How a three-helix minibinder changed, step by step, against a MEDS domain

The target is a MEDS domain-containing protein from Cystobacterineae, and the binder is a 74-residue minibinder.

Target sequence: MGDVTIAGRKLEHFHIAAFFRSREEEYEVLRSHIREGIDAGEKAVHICDPRLKHDHLQHLEQMGVPIDDCMRTGQLEVMGWNDAYLKEGRFDGDSMMALLEEAVMTSRAEGFSRVRMMGHMEWALENRPGIDRFIEYEFRVNQLLNRLRQPAICVYDLNRFNGSDVMDVLRSHPYALVDGVVRENPYYVPYEQLLGTATRDKHS

Starting binder sequence: MDDEVFKELVYIVIQSFPDISKKEREEVYDQFLEYGKVAKRINDGEADDKEYKRYKKLTKRLKKMVDRLDKKKK

The two are predicted to dock like this:
């Protein structure tokens, strides 16, 4: 199994924060990545606004994804975020971690060698119970995706998220996709390195 | 890492403040660059305890500035 291509960059697995100014930009930039996975027989799991699920499917169809066939065979699964991030009206990081791991395990049991995961992140703006643990969750997802060796893209609409939100997202993702280019994110610090306490402990 | 990568990522934060002054944009750029260079040294495993303390201080300063600018656009 080779590298995954994302906006011209080749990576084996990743956790990318992707920032777009419009849905048109998003689907134009992500077209080759999504098509690569479908054409290679890999599974795609997308989590989006349930009110925009039809619109999302139309964009996938316009880029050449054979929607009916892919959904019938299980190669494409599109979920509303009310069945994932906001299950039962709240955000629970442990529940979401279990969902991601189950998606990978189920995909393998279905015979797919890789699951390309993508999530629209505007659910975070609904300020539901549990949202204060969102950034911690994103750090945990980094470790999960490294262990499972799977790629994920978390998509952010720059027209909706404020400066504080963007700052927090940049601090929690190893890679960022900006203006159609994937970059190693210099603002990211692994959570475990922030917990380095050796100097503090040696004085006690 | 090239300073250009830091600058390009800071620009998306600057875009969230459509009415900030030139002076304010320079402040955002300068604070994020200073913060980002320390963050990268921590990420690379090159930071000592002094730099961890500086990182925490820069983080608090950066959050205060960003919160202030977020409130202005309301």
């Amino acid at each position: 199994m080779g590298d995954v291509t994302i906006a011209g960059r080749k990576l084996e697995h990743f956790h990318i924060a992707a920032f777009f100014r419009s849905r048109e930009e998003e689907y134009e930039v992500l077209r080759s990545h999504i098509r690569e996975g479908i054409d290679a027989g890999e599974k795609a799991v997308h989590i989006c606004d349930p009110r925009l699920k039809h619109d999302h499917l139309q964009h996938l169809e316009q880029m050449g994804v054979p929607i009916d066939d892919c959904m019938r065979t299980g190669q494409l699964e599109v979920m509303g975020w009310n069945d994932a991030y906001l299950k039962e009206g709240r955000f629970d990081g442990d529940s979401m971690m279990a969902l991601l791991e189950e998606a990978v395990m189920t995909s393998r049991a279905e015979g797919f060698s890789r699951v390309r995961m993508m999530g629209h992140m505007e659910w975070a703006l609904e300020n539901r119970p549990g949202i204060d643990r969102f950034i911690e969750y994103e750090f945990r997802v980094n470790q999960l995706l490294n262990r499972l060796r799977q790629p994920a893209i978390c998509v952010y609409d720059l027209n909706r998220f404020n400066g504080s939100d963007v700052m927090d997202v940049l601090r929690s993702h190893p890679y960022a996709l900006v203006d159609g280019v994937v970059r190693e994110n210099p603002y990211y610090v692994p959570y475990e390195q922030l917990l380095g306490t050796a100097t503090r402990d040696k004085h006690s | 890492m090239d300073d250009e990568v830091f600058k390009e990522l800071v620009y998306i934060v600057i875009q969230s403040f459509p009415d900030i002054s030139k002076k304010e944009r320079e402040e955002v750029y300068d604070q994020f660059l200073e913060y980002g260079k320390v963050a990268k040294r921590i990420n690379d495993g090159e930071a000592d305890d002094k730099e961890y303390k500086r990182y925490k201080k820069l983080t608090k300063r950066l959050k205060k500035m960003v919160d202030r600018l977020d409130k202005k656009k309301k």

Every structure, contact and outcome described here was computed; nobody has measured whether any of these designs binds.

The site combines a target helix running from G163 to R171, strand residues including F19, V178 and R183, the loop from N185 to V189, and a further helix carrying Q193 and L194. It offers greasy surface around M167, L170, V178, P186 and Y187, with positive charge at R171 and R183.

The binder covers it with three helices. In the starting model, helix 1 supplied most of the greasy contacts: F6 and L9 met P186 and Y187, while I12 reached F19, L158, V166, L170 and V178. Helix 2 placed F32 against M167 and Y187, and Y35 against R171. Helix 3 ended near the start of the target helix, where D70 hydrogen-bonded to the backbone of G163 and S164. Each step below is compared with the parent, the best design at that point.

The first step made four swaps: V5Y, F6V, Q15W and K63Y. Compared with the parent, the combination was predicted to reduce affinity for the target, so the parent stayed. On helix 1, F6 had packed on P186 and Y187; the smaller V6 hardly touched Y187. Two swaps gained contacts: W15 packed on the target's R21 and hydrogen-bonded to N159, and Y63, on helix 3, hydrogen-bonded to D168 and R171. Y5 kept P186 and added R183. The lost aromatic bulk at position 6 may have outweighed these gains, but the four swaps can't be separated.

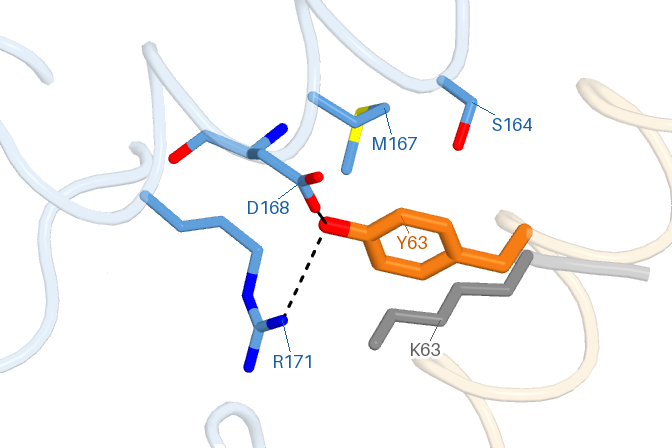
K63Y on the binder, with the old side chain gray, the new one orange and the target's S164, M167, D168 and R171 blue. Throughout, dashed lines are the polar contacts of just the one model drawn; only those that persist from model to model count as bonds in the text.

The next step paired V5E with L9F, both on helix 1. Per the run, the pair appears to compromise predicted binding, and the parent was kept. V5 had packed on the target's P186, while E5 found no steady partner. F9 held L9's contacts with V178, N185, P186 and Y187 and spread to A176, R183 and E184. A likely reason for the result is that a charged side chain is a poor replacement for a greasy one beside a proline, though L9F might have contributed.

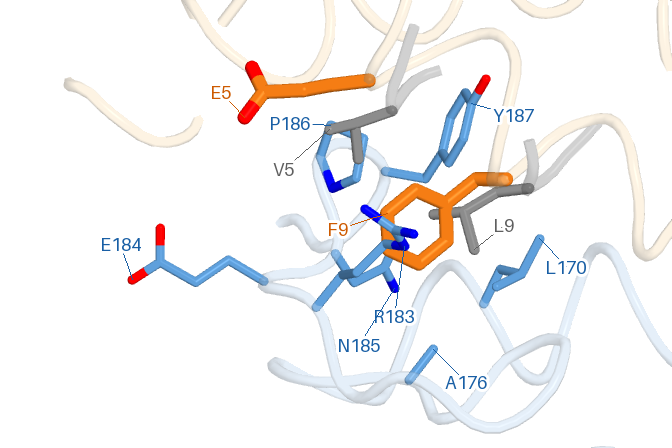
L9F and V5E on the binder, beside the target's L170, A176, R183, E184, N185, P186 and Y187.

Then came F32M on helix 2 with D70N on helix 3. In the model, this variant engaged the target far less strongly than the parent did, and it was dropped. M32 kept F32's contacts with M167 and Y187. The visible change was at position 70, where D70 had hydrogen-bonded to the backbone of G163 and S164; N70 only grazed N162 and S164. Losing those hydrogen bonds probably hurt, although the step alone can't clear F32M.

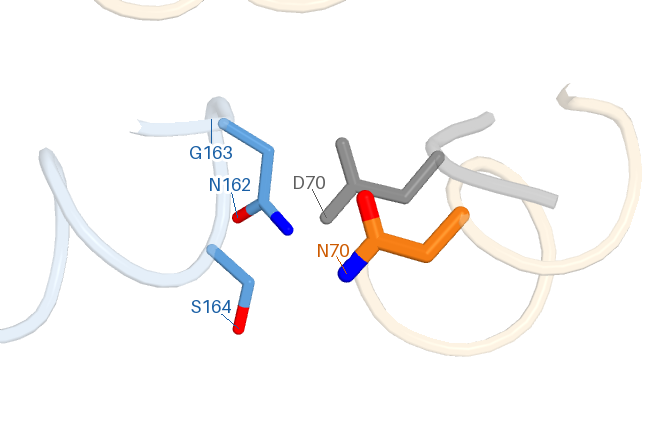
D70N on the binder, near the target's N162, G163 and S164.

The next step joined E8Y on helix 1 to K73I in the tail. For predicted binding to the target, the pair was very harmful, and the parent remained. E8 had formed a salt bridge with the target's R183, which an uncharged tyrosine can't do; K73 had made only slight contact with N162. Neither new side chain was placed with confidence, so the lost charge pairing is a plausible reason, not a demonstrated one.

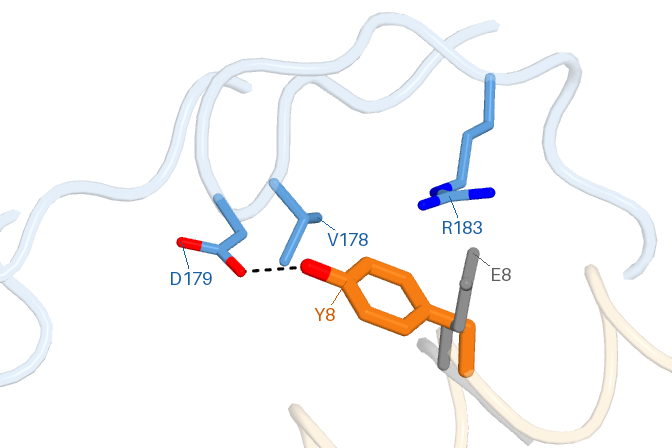
E8Y on the binder, near the target's V178, D179 and R183.

N43Q, on helix 2, was tried with T59K, on helix 3. Compared with the parent, the pair was predicted to enhance affinity for the target, and both swaps were carried forward. N43 had packed on P190, with its own backbone hydrogen-bonded to Q193. Q43 still packed on P190, and its longer side chain hydrogen-bonded to the backbone of N185 and Y188. K59 looked less suited, since it put a positive charge near the positive R171. The new hydrogen bonds may explain the gain, but the swaps weren't tested apart.

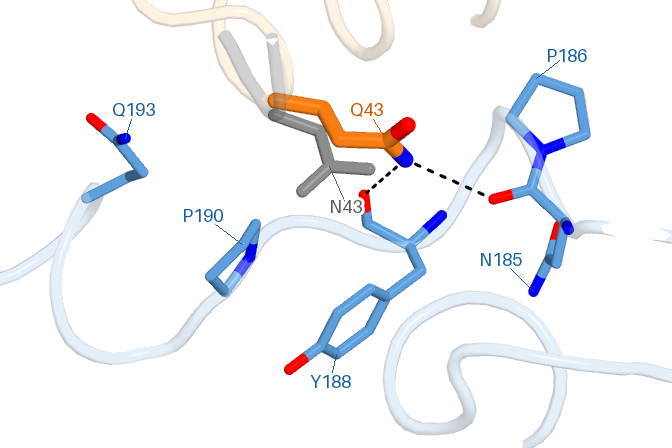
N43Q on the binder, near the target's N185, P186, Y188, P190 and Q193.

With that new parent, Y35H and A39S were made together on helix 2. Per the run, they appear to compromise predicted binding badly, and neither was kept. Both Y35 and H35 packed on the target's Y187, and S39 even gained hydrogen bonds to the backbone of P186 and Y187, where A39 had made only light contact. The listed contacts don't explain so large a drop. Histidine is smaller and more polar than tyrosine, which may matter beside Y187, but that is a guess.

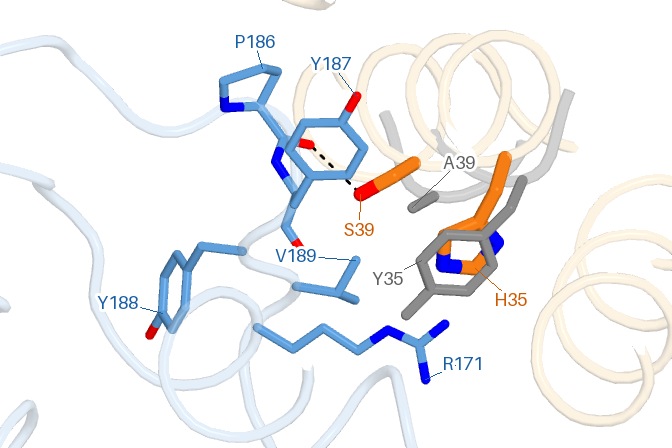
A39S and Y35H on the binder, near the target's R171, P186, Y187, Y188 and V189.

L9F returned in the next step, now with K63D on helix 3. In the model, this variant engaged the target about as strongly as the parent did, so the parent stayed. F9 again covered more surface than L9, adding L170, A176 and V178. K63 had paired with the target's D168, hydrogen-bonded to S164 and packed on M167; D63 gave these up for a salt bridge with R171. One set of contacts seems to have been traded for another of similar value.

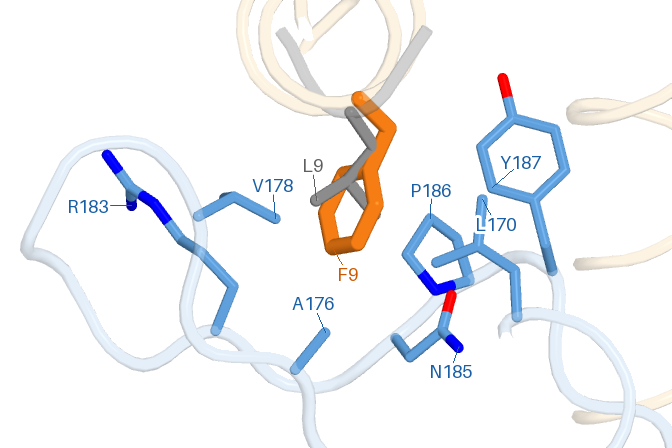
L9F on the binder, near the target's L170, A176, V178, R183, N185, P186 and Y187.

Four swaps followed: E8P and Q15Y on helix 1, and D49K and K56F on helix 3. For predicted binding to the target, the set was beneficial, and all four were carried forward. Two salt bridges on helix 3 disappeared, D49 with R200 and K56 with D201, and so did E8's with R183. In return, P8 packed on R183, F56 packed on L194, and Y15 packed on R21 and L158 while hydrogen-bonding to N159. The larger, aromatic Y15 is a reasonable candidate for part of the gain, but the set can't be divided.

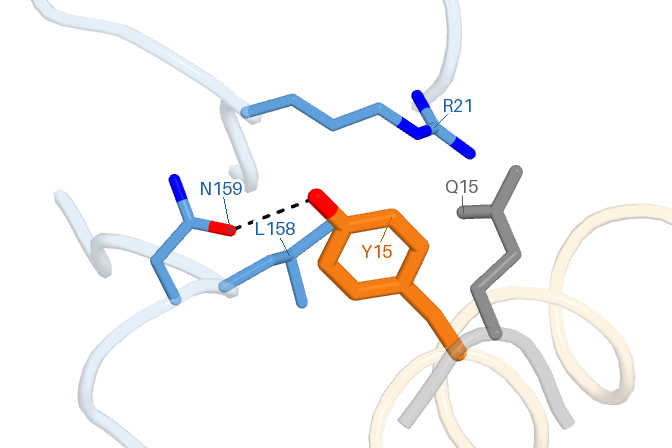
Q15Y on the binder, near the target's R21, L158 and N159.

From this parent, F17H, in the loop after helix 1, was combined with F32Y on helix 2. Compared with the parent, the pair was predicted to reduce affinity for the target, and it was discarded. F17 had packed on G163, which H17 only brushed. Y32 kept F32's contacts with M167 and Y187. The more polar histidine may account for the loss, though tyrosine's added hydroxyl beside greasy M167 could also have cost something.

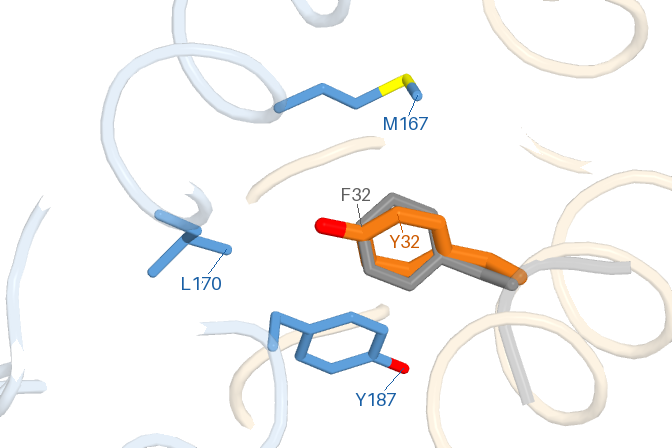
F32Y on the binder, near the target's M167, L170 and Y187.

F32Y came back with K40Y, I42W and G45Y, all on or just after helix 2. Per the run, the four appear to compromise predicted binding severely, and the parent held. Y32 and Y40 kept the contacts of the residues they replaced. W42 extended I42's contact with V189 to Q193 and L194, and Y45 lightly touched Q193. More contact did not mean a better prediction here. Fitting several bulky side chains at once may have carried a cost, but the contacts don't show one.

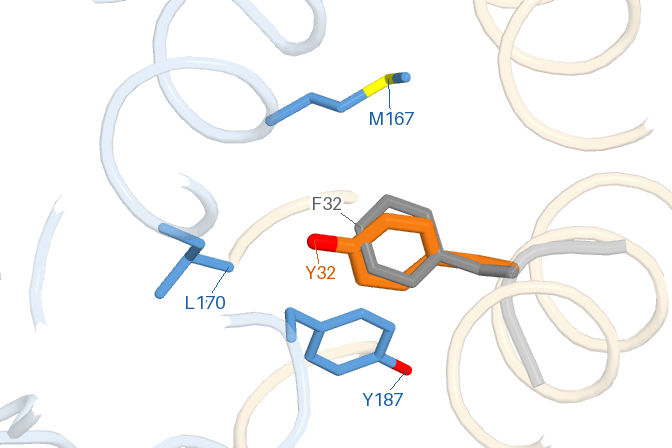
F32Y on the binder, as modelled with K40Y, I42W and G45Y, near the target's M167, L170 and Y187.

F6Y on helix 1 was next, with Y52W on helix 3. In the model, this variant engaged the target about as strongly as the parent did, and the parent was retained. Y6 packed on P186 and Y187 just as F6 had. W52 turned light contact with Q193 into packing on V189, Q193, L194 and T197, plus a hydrogen bond to T197, while the binder's Y55 lost L194. The aromatic ring kept at position 6 fits the lack of change there; why W52's contacts brought no net gain is unclear.

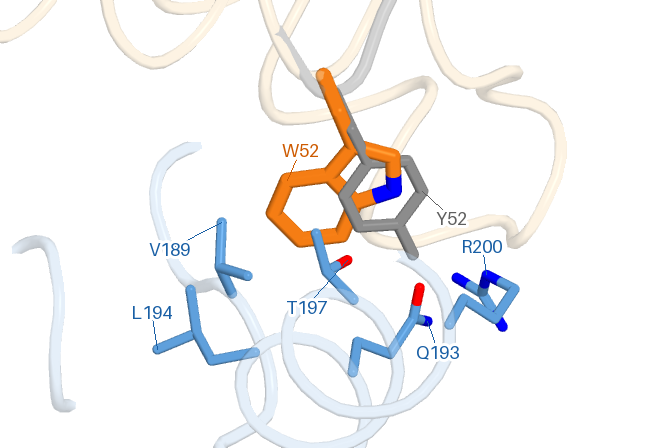
Y52W on the binder, near the target's V189, Q193, L194, T197 and R200.

The next pair was F6I on helix 1 and F56V on helix 3. For predicted binding to the target, it was harmful, and the parent stayed. I6 still packed on P186 and Y187, but without an aromatic ring. V56 was too small to keep F56's contact with L194. Either reduction in size could be responsible.

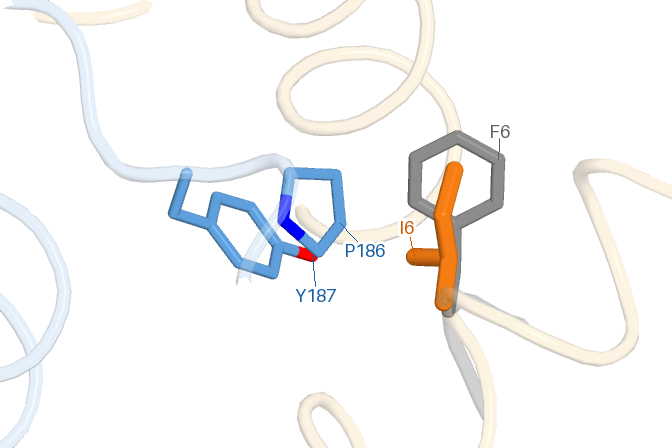
F6I on the binder, near the target's P186 and Y187.

F56L and K59H then changed two helix 3 positions. Compared with the parent, they were predicted to preserve affinity for the target, and they were not adopted. L56 lost steady contact with L194, while H59 packed on M167 instead of sitting beside R171. Easing the like-charge crowding near R171 may have offset the lost packing.

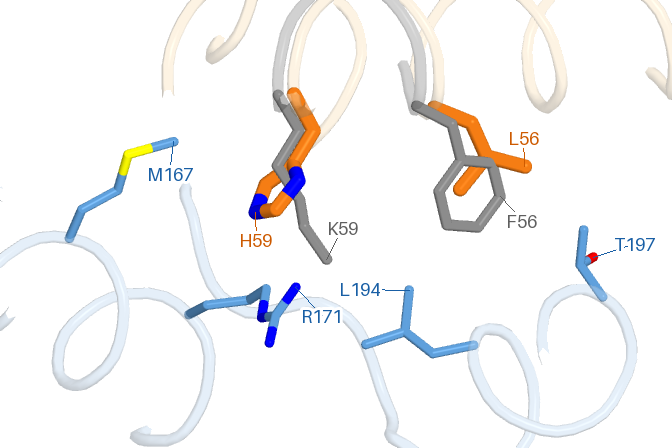
K59H and F56L on the binder, near the target's M167, R171, L194 and T197.

G36S on helix 2 was paired with F56Y on helix 3. Per the run, the two appear to compromise predicted binding severely, and the parent was kept. G36 had sat lightly against P186 and Y187, and F56 had packed on L194. Neither replacement was placed confidently, so the contacts can't explain the drop. One possibility is that even a serine is too large where G36 meets the target.

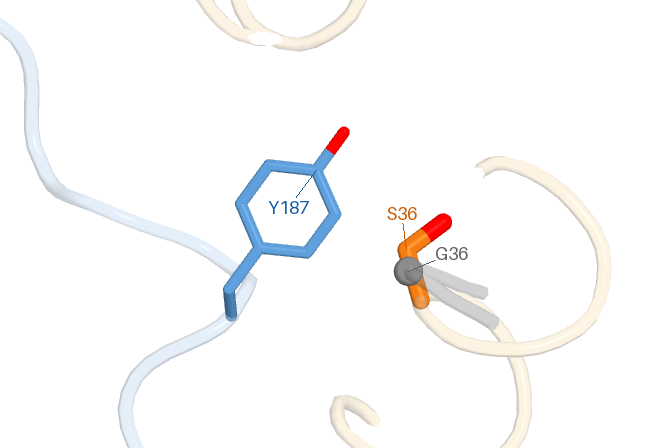
G36S on the binder, near the target's Y187.

The last step reunited two swaps seen earlier with other partners, F32M on helix 2 and K63D on helix 3. In the model, this variant engaged the target more strongly than the parent did, and both were carried forward. M32 kept F32's packing on M167 and Y187 and its backbone hydrogen bond to Y187. K63 gave up its contacts with S164, M167 and D168, while D63 formed a salt bridge with R171, and Y35 regained a hydrogen bond to R171. Opposite charge beside R171 is a likely contributor.

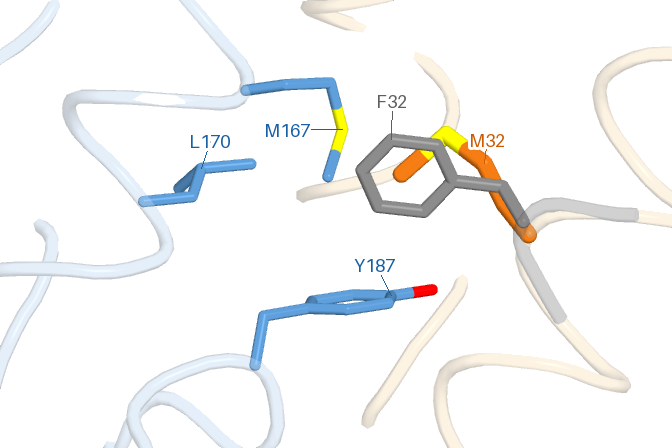
F32M on the binder, near the target's M167, L170 and Y187.

That variant is the overall best, predicted to be far better than the start. It carries E8P, Q15Y, F32M, N43Q, D49K, K56F, T59K and K63D.

Final binder sequence: MDDEVFKPLVYIVIYSFPDISKKEREEVYDQMLEYGKVAKRIQDGEADKKEYKRYFKLKKRLDKMVDRLDKKKK

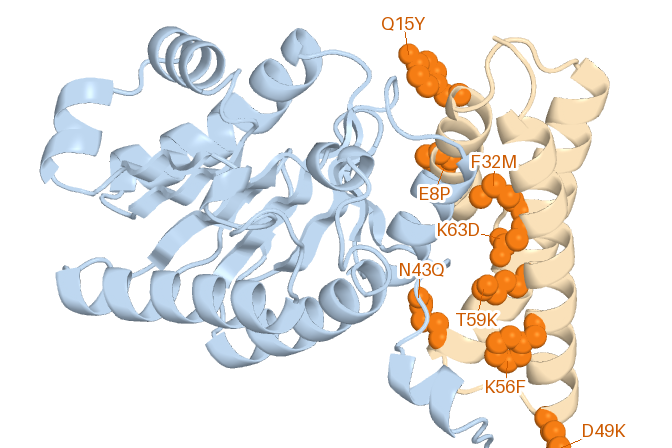
The whole final complex, with the target pale blue, the binder pale orange and the side chains that differ from the start shown as orange spheres.

What does this target want from a binder? The predictions favor a greasy helix 1 face, with V5, F6, L9 and I12 covering P186, Y187 and the surface around V178. Position 6 seems to want an aromatic ring: tyrosine came through evenly, while valine and isoleucine appeared only in weaker sets. Position 5 is best left as valine on present evidence, and L9F never brought a clear gain. Position 32 accepts methionine against M167 and Y187; tyrosine there was never in a winning set.

Around R171, the predictions favor an acidic residue at 63 and tyrosine at 35. At R183, a salt bridge seems dispensable, since proline replaced E8 in an improved set, but tyrosine at 8 is best avoided. Near G163, keep D70 and F17. Tyrosine at 15 and glutamine at 43 suit the polar edges around N159 and the N185–Y188 backbone. On helix 3, F56 offers a greasy contact for L194, and tyrosine there is a risk. G36 is best left small.

Most of these swaps were tested in company, so each lesson is a lead to test alone, not a settled rule.